# An antibody Fv against archaeal translation initiation factor 1A

A glutamate near the N-terminus of archaeal translation initiation factor 1A pairs with both an arginine and a lysine of the starting antibody. Around it, this target offers exposed backbone and hydrophobic side chains. All structures and binding outcomes here are computed, not measured.

Target: MGKKKVISEEEIRDMVLPVANDVLGIALRLLGFDRVLVRCQDGHERLCRIRGKMKRRVWIREGDVVLVSPWDFQSDKRGDVIWRYTKGHADWLRKNGYLSIQ

Starting antibody: VH: EVQLVESGGGVVQPGGSLRLSCVASGFTFSKRGMNWVRQAPGKGLEWVAFVRFDSDYKYYAESVRGRFTISRDDSKNTVFLQMDSLRPEDTAIYYCAKYQLFLAAGRISFVLYHWGQGTLVTVSS VL: QSALTQPASVSGSPGQSITISCTGTSSDKDFSLKVSWYRQHPGEAPKAIIFDVSKRPSGISNRFSGSKFGNTASLTISGLQAEDEADYYCAAIGAHGTYLFGGGTKVTVL

Predicted starting complex, target first:
Amino acid sequence: MGKKKVISEEEIRDMVLPVANDVLGIALRLLGFDRVLVRCQDGHERLCRIRGKMKRRVWIREGDVVLVSPWDFQSDKRGDVIWRYTKGHADWLRKNGYLSIQ
Amino acid sequence: EVQLVESGGGVVQPGGSLRLSCVASGFTFSKRGMNWVRQAPGKGLEWVAFVRFDSDYKYYAESVRGRFTISRDDSKNTVFLQMDSLRPEDTAIYYCAKYQLFLAAGRISFVLYHWGQGTLVTVSS
Amino acid sequence: QSALTQPASVSGSPGQSITISCTGTSSDKDFSLKVSWYRQHPGEAPKAIIFDVSKRPSGISNRFSGSKFGNTASLTISGLQAEDEADYYCAAIGAHGTYLFGGGTKVTVL
């Protein structure tokens, strides 16, 4: 069993992580036109927009772990997907208790 | 080792413009956001602006909104602060700062751990 | 306008303990009120000494401790030393991902 110490960002390598109001979530359904429904760890389901850089390089699929930046307007309902985690990083987040939803 | 080096400060007249730069090293710049924080002479700290790792989101203190623009160039590991319509109350030391992220007990937290030494901006007629 | 309220000054003698308060006004922002503390010596950049209310970054003496009760966070400096004479700021995440500093507390070592 791993010991629960403060882990610095240097120890987690190049993972993009939540700052401010960012929230981790699970992609539930792709809705077309760069839209995805995300179940977020804070208990909200958000209709999210996929930002332009990700549209060109990364395909999001159901079950992917993503990072959501809620909008200022309707922040409980809307947001942007700003990162998609690799399977390795997603597994690490689950194993270490930072992602508890399925 | 994280290092942040600001430059571009100087003396400028009210209504003028100035561009600050902060060159960063020692971390994956393209995956971290960057901040500007200022301190007027004899005054406290005031957060000024933040740019997220992807440049799509920028946040500003109300005191500078509409006048200052934060930006980044990941190919140069540099964050910028373009300051327009400068006022005497913008006179301050401007620091570039980076959050350090910490993971403890299933919680992600952060603090402004890395600071440059600052660059002085003086706005006077 | 959200604000973090600190006393303007606190003083103590060497060896004593002092406490600096930091009071927020928002009750719905428990995560945004997860306070960090910064120490600033004259002519230097601020240095983080406490994050997430009570945790110390590596290299920070255990003489510095943090706590929270209600919407007030506290920084306690035990075994006060001459180098503790500095300005101290609390800070927290504000609305829309902004960052808020308290007004600062000047600590004087008598």

Antibody residues are labelled heavy or light and numbered sequentially along each chain.

## Valine in place of heavy Leu101, lysine in place of heavy Arg107

This pair comes out ahead in the prediction and is carried forward. Valine keeps leucine's contact with target Leu17 and adds a backbone-to-backbone hydrogen bond with target Glu9. Lysine, like arginine, only grazes target Tyr98, so valine seems the likelier contributor.

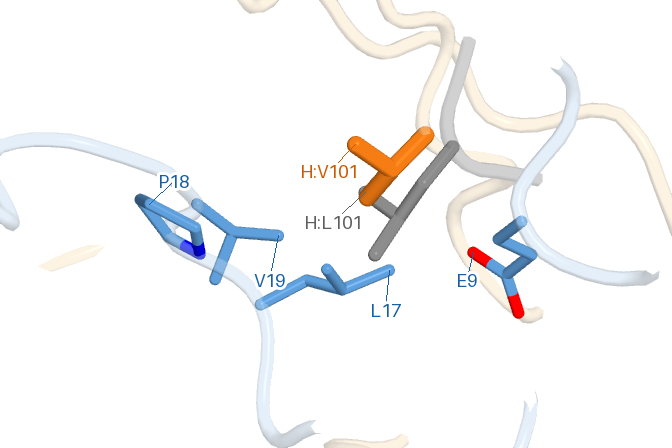
Valine (new, orange) in place of heavy Leu101 (old, gray), with target Glu9 and Leu17 in blue. Here and below, any dashes link polar atoms that lie close in one sampled model; a bond that most other predictions lack is treated as absent in the text.

## Isoleucine in place of heavy Val101, valine in place of heavy Ala104

Predicted affinity falls, and both substitutions are dropped. Isoleucine adds contact with target Val19, but heavy position 104 loses its backbone hydrogen bond to target Tyr98. Extra branched bulk may displace the loop.

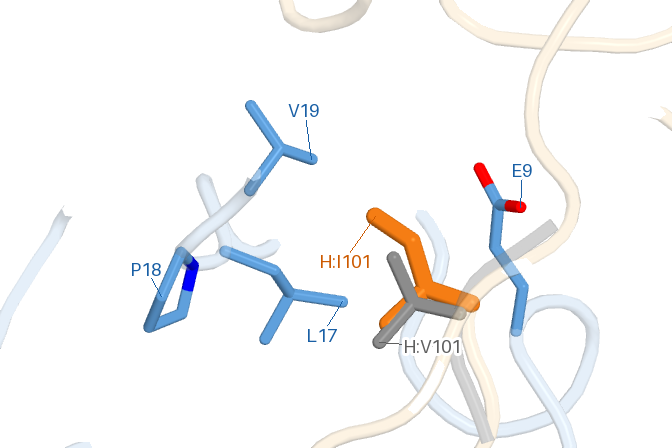
Isoleucine in place of heavy Val101, with target Leu17 and Val19.

## Tryptophan in place of heavy Phe27, arginine in place of light Lys34

These substitutions are predicted to weaken binding and are discarded. Neither aromatic residue holds a steady contact, and arginine merely brushes target Ala20, where lysine had no lasting partner. The contacts leave the loss unexplained.

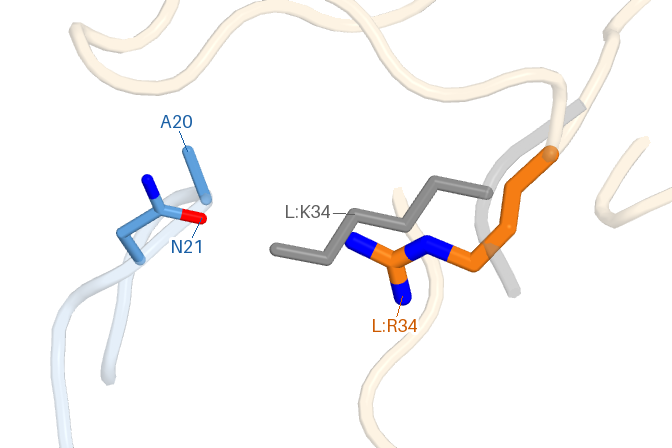
Arginine in place of light Lys34, with target Ala20 and Asn21.

## Phenylalanine in place of heavy Leu103

Predicted affinity is about unchanged, so leucine stays. Both residues lie against target Ile12, Trp92 and Tyr98 and make the same backbone hydrogen bonds. The ring trades packing against target Ile7 for Leu17, suggesting that this hydrophobic patch accepts either shape.

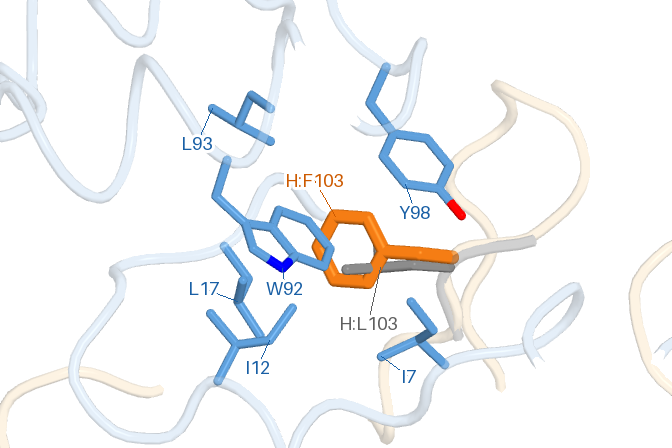
Phenylalanine in place of heavy Leu103, with target Ile12, Trp92 and Tyr98.

## Histidine in place of heavy Leu103

Histidine comes out behind in the prediction and is rejected. It hydrogen-bonds to target Tyr98 but loses leucine's backbone pairing with target Ile7 and contact with Ile12. Both salt bridges to target Glu9 also disappear. A polar ring probably suits this patch poorly and unsettles its surroundings.

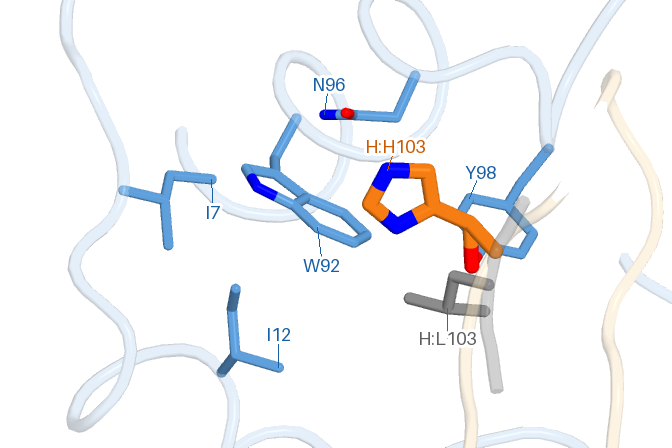
Histidine in place of heavy Leu103, with target Ile7, Trp92 and Tyr98.

## Glutamine in place of heavy Arg32, isoleucine in place of heavy Val101

Predicted affinity falls sharply, and neither is kept. The complex can no longer be modelled reliably, so its contacts are unknown. Arginine had formed a salt bridge with target Glu9, which neutral glutamine cannot do, and bonded to the target's Met15 backbone. Since isoleucine earlier preserved its contacts, losing arginine is the likelier cause.

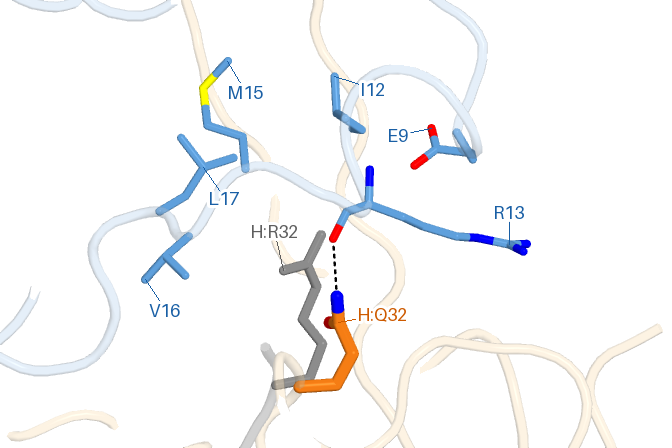
Glutamine in place of heavy Arg32, with target Glu9 and Met15.

## Asparagine in place of heavy Gln100

The prediction is level with the best design so far, which stands. The shorter amide still touches target Glu9 but loses the hydrogen bond to Glu10. New polar contacts elsewhere, with target Asp14 and Arg51, may compensate.

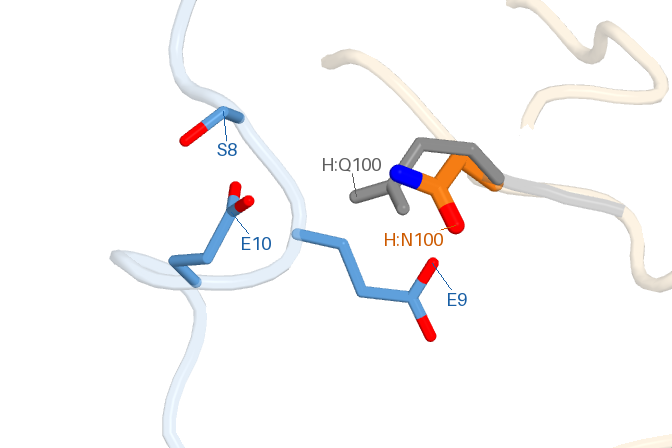
Asparagine in place of heavy Gln100, with target Glu9 and Glu10.

## Asparagine in place of heavy Gln100, alanine in place of heavy Gly106

Predicted binding holds steady, and neither is adopted. Asparagine again gives up the bond to target Glu10, while alanine, like glycine, only skims the area around target Gly97.

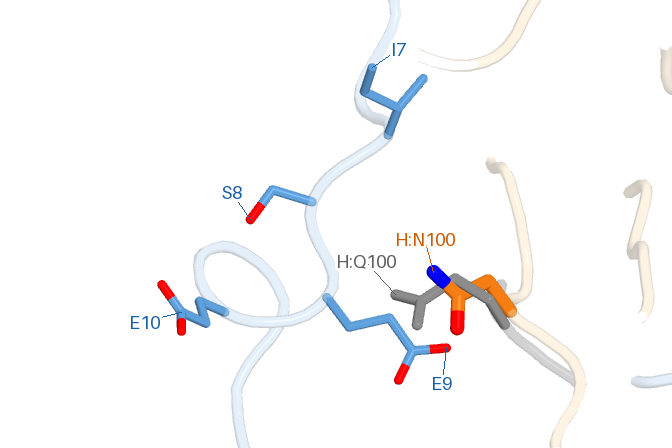
Asparagine in place of heavy Gln100, with target Ser8, Glu9 and Glu10.

## Lysine in place of heavy Gln100

This trial also ties in the prediction, so glutamine remains. Lysine turns the hydrogen bond with target Glu10 into a salt bridge. Neither removing nor charging this contact has mattered much, perhaps because water competes for it.

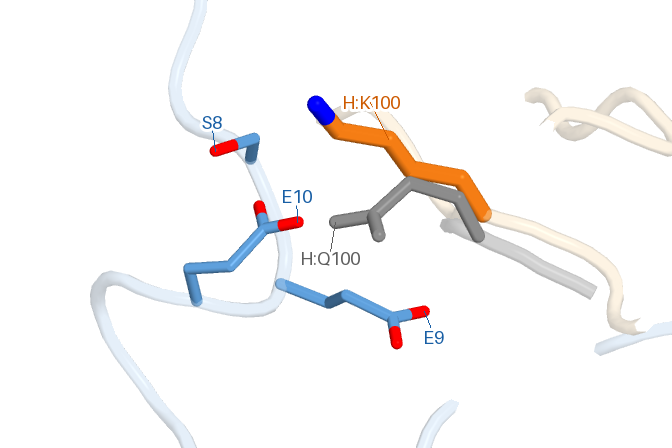
Lysine in place of heavy Gln100, with target Glu9 and Glu10.

## Proline in place of light Ile93

Predicted affinity rises, and proline is kept. It touches target Ala20 less than isoleucine did, but heavy Arg52 gains a salt bridge with target Asp22, and heavy Asp54 bonds to the target's Lys53 backbone. Proline restricts its own backbone and may help indirectly, by adjusting how the antibody sits.

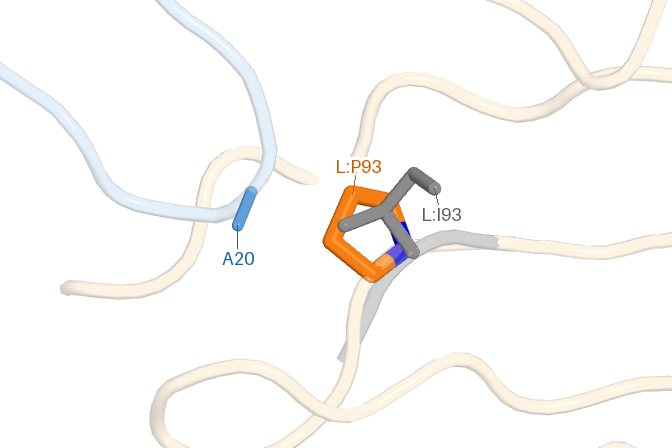
Proline in place of light Ile93, with target Ala20.

## Phenylalanine in place of heavy Gly26, valine in place of heavy Ile108

The prediction puts this pair behind, and it is set aside. Heavy position 26 has no lasting contact either way. Isoleucine spans target Pro18 and Tyr98, whereas valine, one carbon smaller, reaches only Pro18. That lost packing may be responsible, though replacing a flexible glycine could also matter.

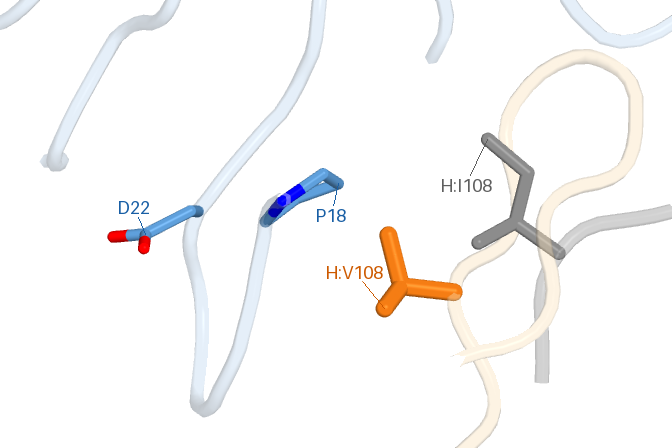
Valine in place of heavy Ile108, with target Pro18 and the old antibody superimposed on the new pose.

## Serine in place of heavy Phe110, glycine in place of light His96

Together these are predicted to strengthen binding, and both are retained. Serine still touches target Val19 and exchanges packing against Ala20 for a hydrogen bond to its backbone. Glycine surrenders histidine's hold on target Trp71 and Asp72, while light Ala95 settles against Asp72. Smaller side chains may fit better here, despite hydrogen bonds lost elsewhere, but neither can be credited alone.

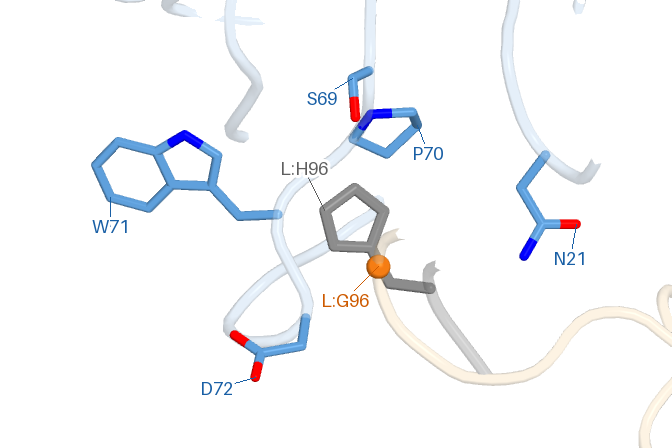
Glycine in place of light His96, with target Trp71 and Asp72.

## Glutamate in place of heavy Arg52, histidine in place of heavy Tyr57

Predicted affinity hardly moves, and the pair is not kept. Glutamate replaces a salt bridge to target Asp22 with a like charge and loses the bond to target Ser69. Histidine preserves tyrosine's packing and adds a hydrogen bond to target Asp80, so opposing effects may cancel.

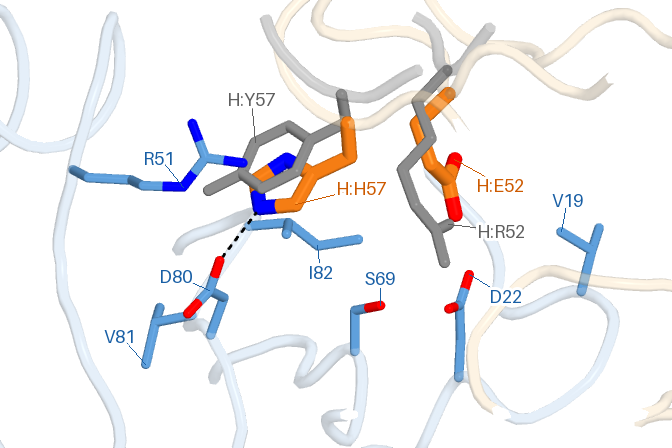
Glutamate and histidine in place of heavy Arg52 and Tyr57, with target Asp22 and Asp80.

## Glutamate in place of heavy Asp56, phenylalanine in place of heavy Leu103

This combination lowers predicted affinity and is dropped. Glutamate bonds to the target's Lys53 backbone but loses aspartate's salt bridge with target Arg56 and hydrogen bond to Arg51. Phenylalanine keeps leucine's contacts and was neutral alone, which points tentatively to the longer acid.

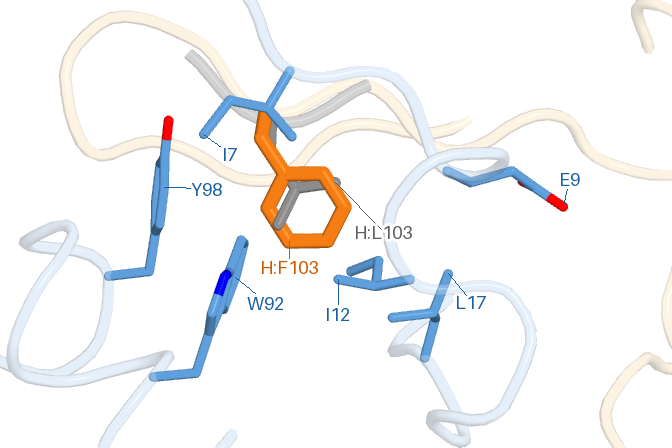
Phenylalanine in place of heavy Leu103, with target Leu17, Trp92 and Tyr98.

## Serine in place of both heavy Phe50 and heavy Gly106

The predicted result is a draw, leaving the best design so far intact. Heavy position 50 loses a glancing contact with target Val19. Heavy Ser106 bonds to the target's Gly97 backbone, but hydrogen bonds to target Glu10 and Tyr98 lapse elsewhere, possibly offsetting the gain.

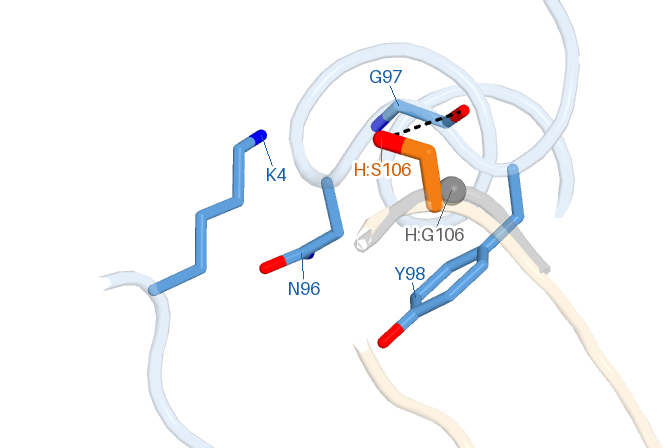
Serine in place of heavy Gly106, with target Gly97 and Tyr98.

## Asparagine in place of heavy Phe102, glycine in place of heavy Ile108

This pair comes out far behind in the prediction and is discarded. Phenylalanine had only grazed target Ile7, and asparagine makes similarly faint contact with Pro18. Glycine removes the packing against target Pro18 and Tyr98, and the antibody shifts position. The two hydrophobic side chains may help shape the loop, although their effects are not separated.

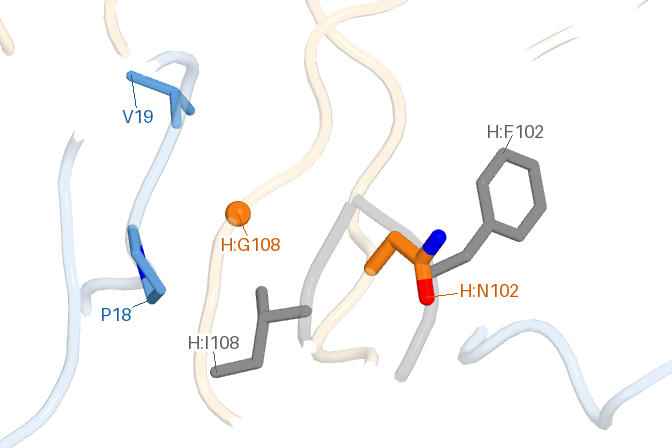
Asparagine and glycine in place of heavy Phe102 and Ile108, with target Pro18 and Val19 and the old antibody superimposed on the new pose.

## Serine in place of light Ala95

Predicted binding is much the same, and alanine stays. Either residue rests against target Asp72, and the added hydroxyl finds no hydrogen-bond partner on the target.

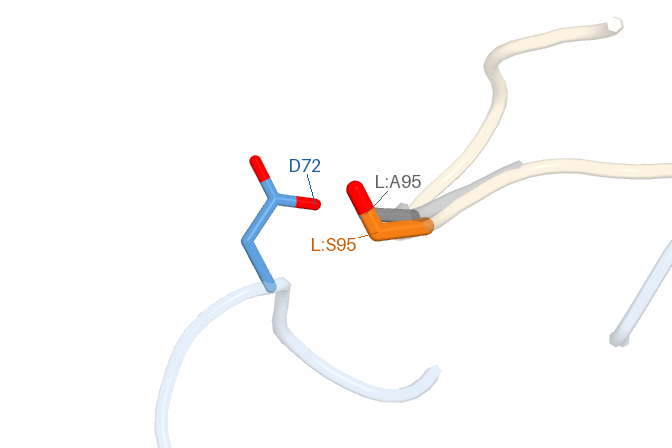
Serine in place of light Ala95, with target Asp72.

## Phenylalanine in place of heavy Leu103, leucine in place of heavy Ala104

The pair finishes level in the prediction and is not adopted. Phenylalanine keeps contact with target Trp92 and Tyr98 but loses this position's backbone hydrogen bonds, while leucine gives up alanine's contact with target Val6. New packing against target Ser8 and Leu17 may make up the difference.

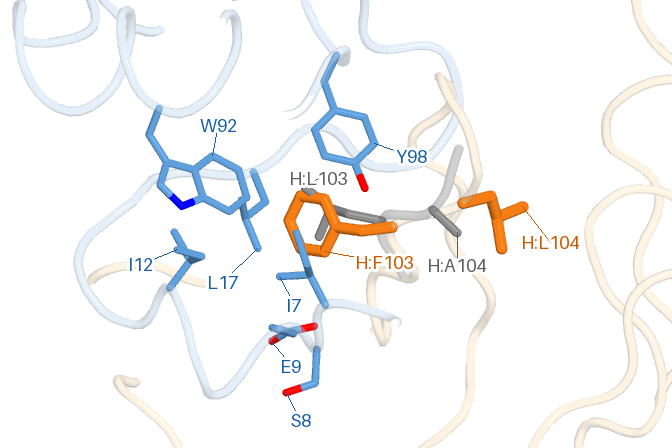
Phenylalanine and leucine in place of heavy Leu103 and Ala104, with target Ile7, Trp92 and Tyr98.

## The resulting design

The best design overall carries heavy Val101, Lys107 and Ser110 with light Pro93 and Gly96. Its predicted affinity is far above the starting antibody's, and its interface is modelled with confidence.

Final antibody: VH: EVQLVESGGGVVQPGGSLRLSCVASGFTFSKRGMNWVRQAPGKGLEWVAFVRFDSDYKYYAESVRGRFTISRDDSKNTVFLQMDSLRPEDTAIYYCAKYQVFLAAGKISSVLYHWGQGTLVTVSS VL: QSALTQPASVSGSPGQSITISCTGTSSDKDFSLKVSWYRQHPGEAPKAIIFDVSKRPSGISNRFSGSKFGNTASLTISGLQAEDEADYYCAAPGAGGTYLFGGGTKVTVL

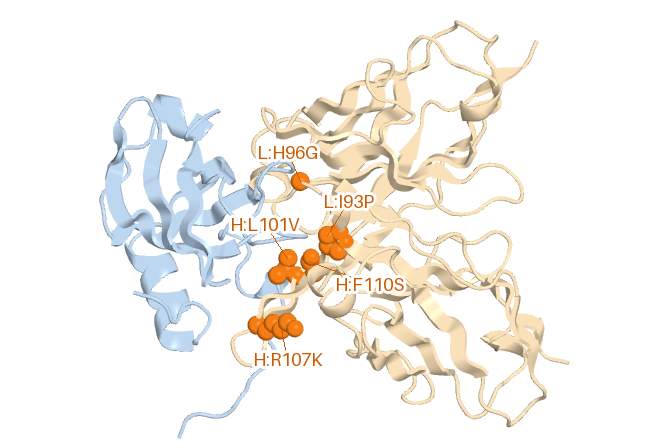
The final complex, with the target pale blue, the antibody pale orange and substituted side chains as orange spheres.

## What this target wants

The predictions favor positive charge beside target Glu9, supplied by heavy Arg32 and Lys98, and backbone pairing from heavy Val101 and Leu103. The patch around target Trp92 and Tyr98 suits leucine or phenylalanine at heavy 103, while isoleucine at heavy 108 bridges target Pro18 and Tyr98. Aspartate at heavy 56 appears well matched to target Arg56.

Near target Ala20 and Asp72, the predictions favor compact residues: proline at light 93 and, as a pair, serine at heavy 110 with glycine at light 96. Extra polar contacts at heavy 100 or 106 bring no predicted gain. Avoid histidine at heavy 103 and, on the less certain evidence of paired substitutions, neutralizing heavy 32, lengthening heavy 56 or shrinking heavy 108.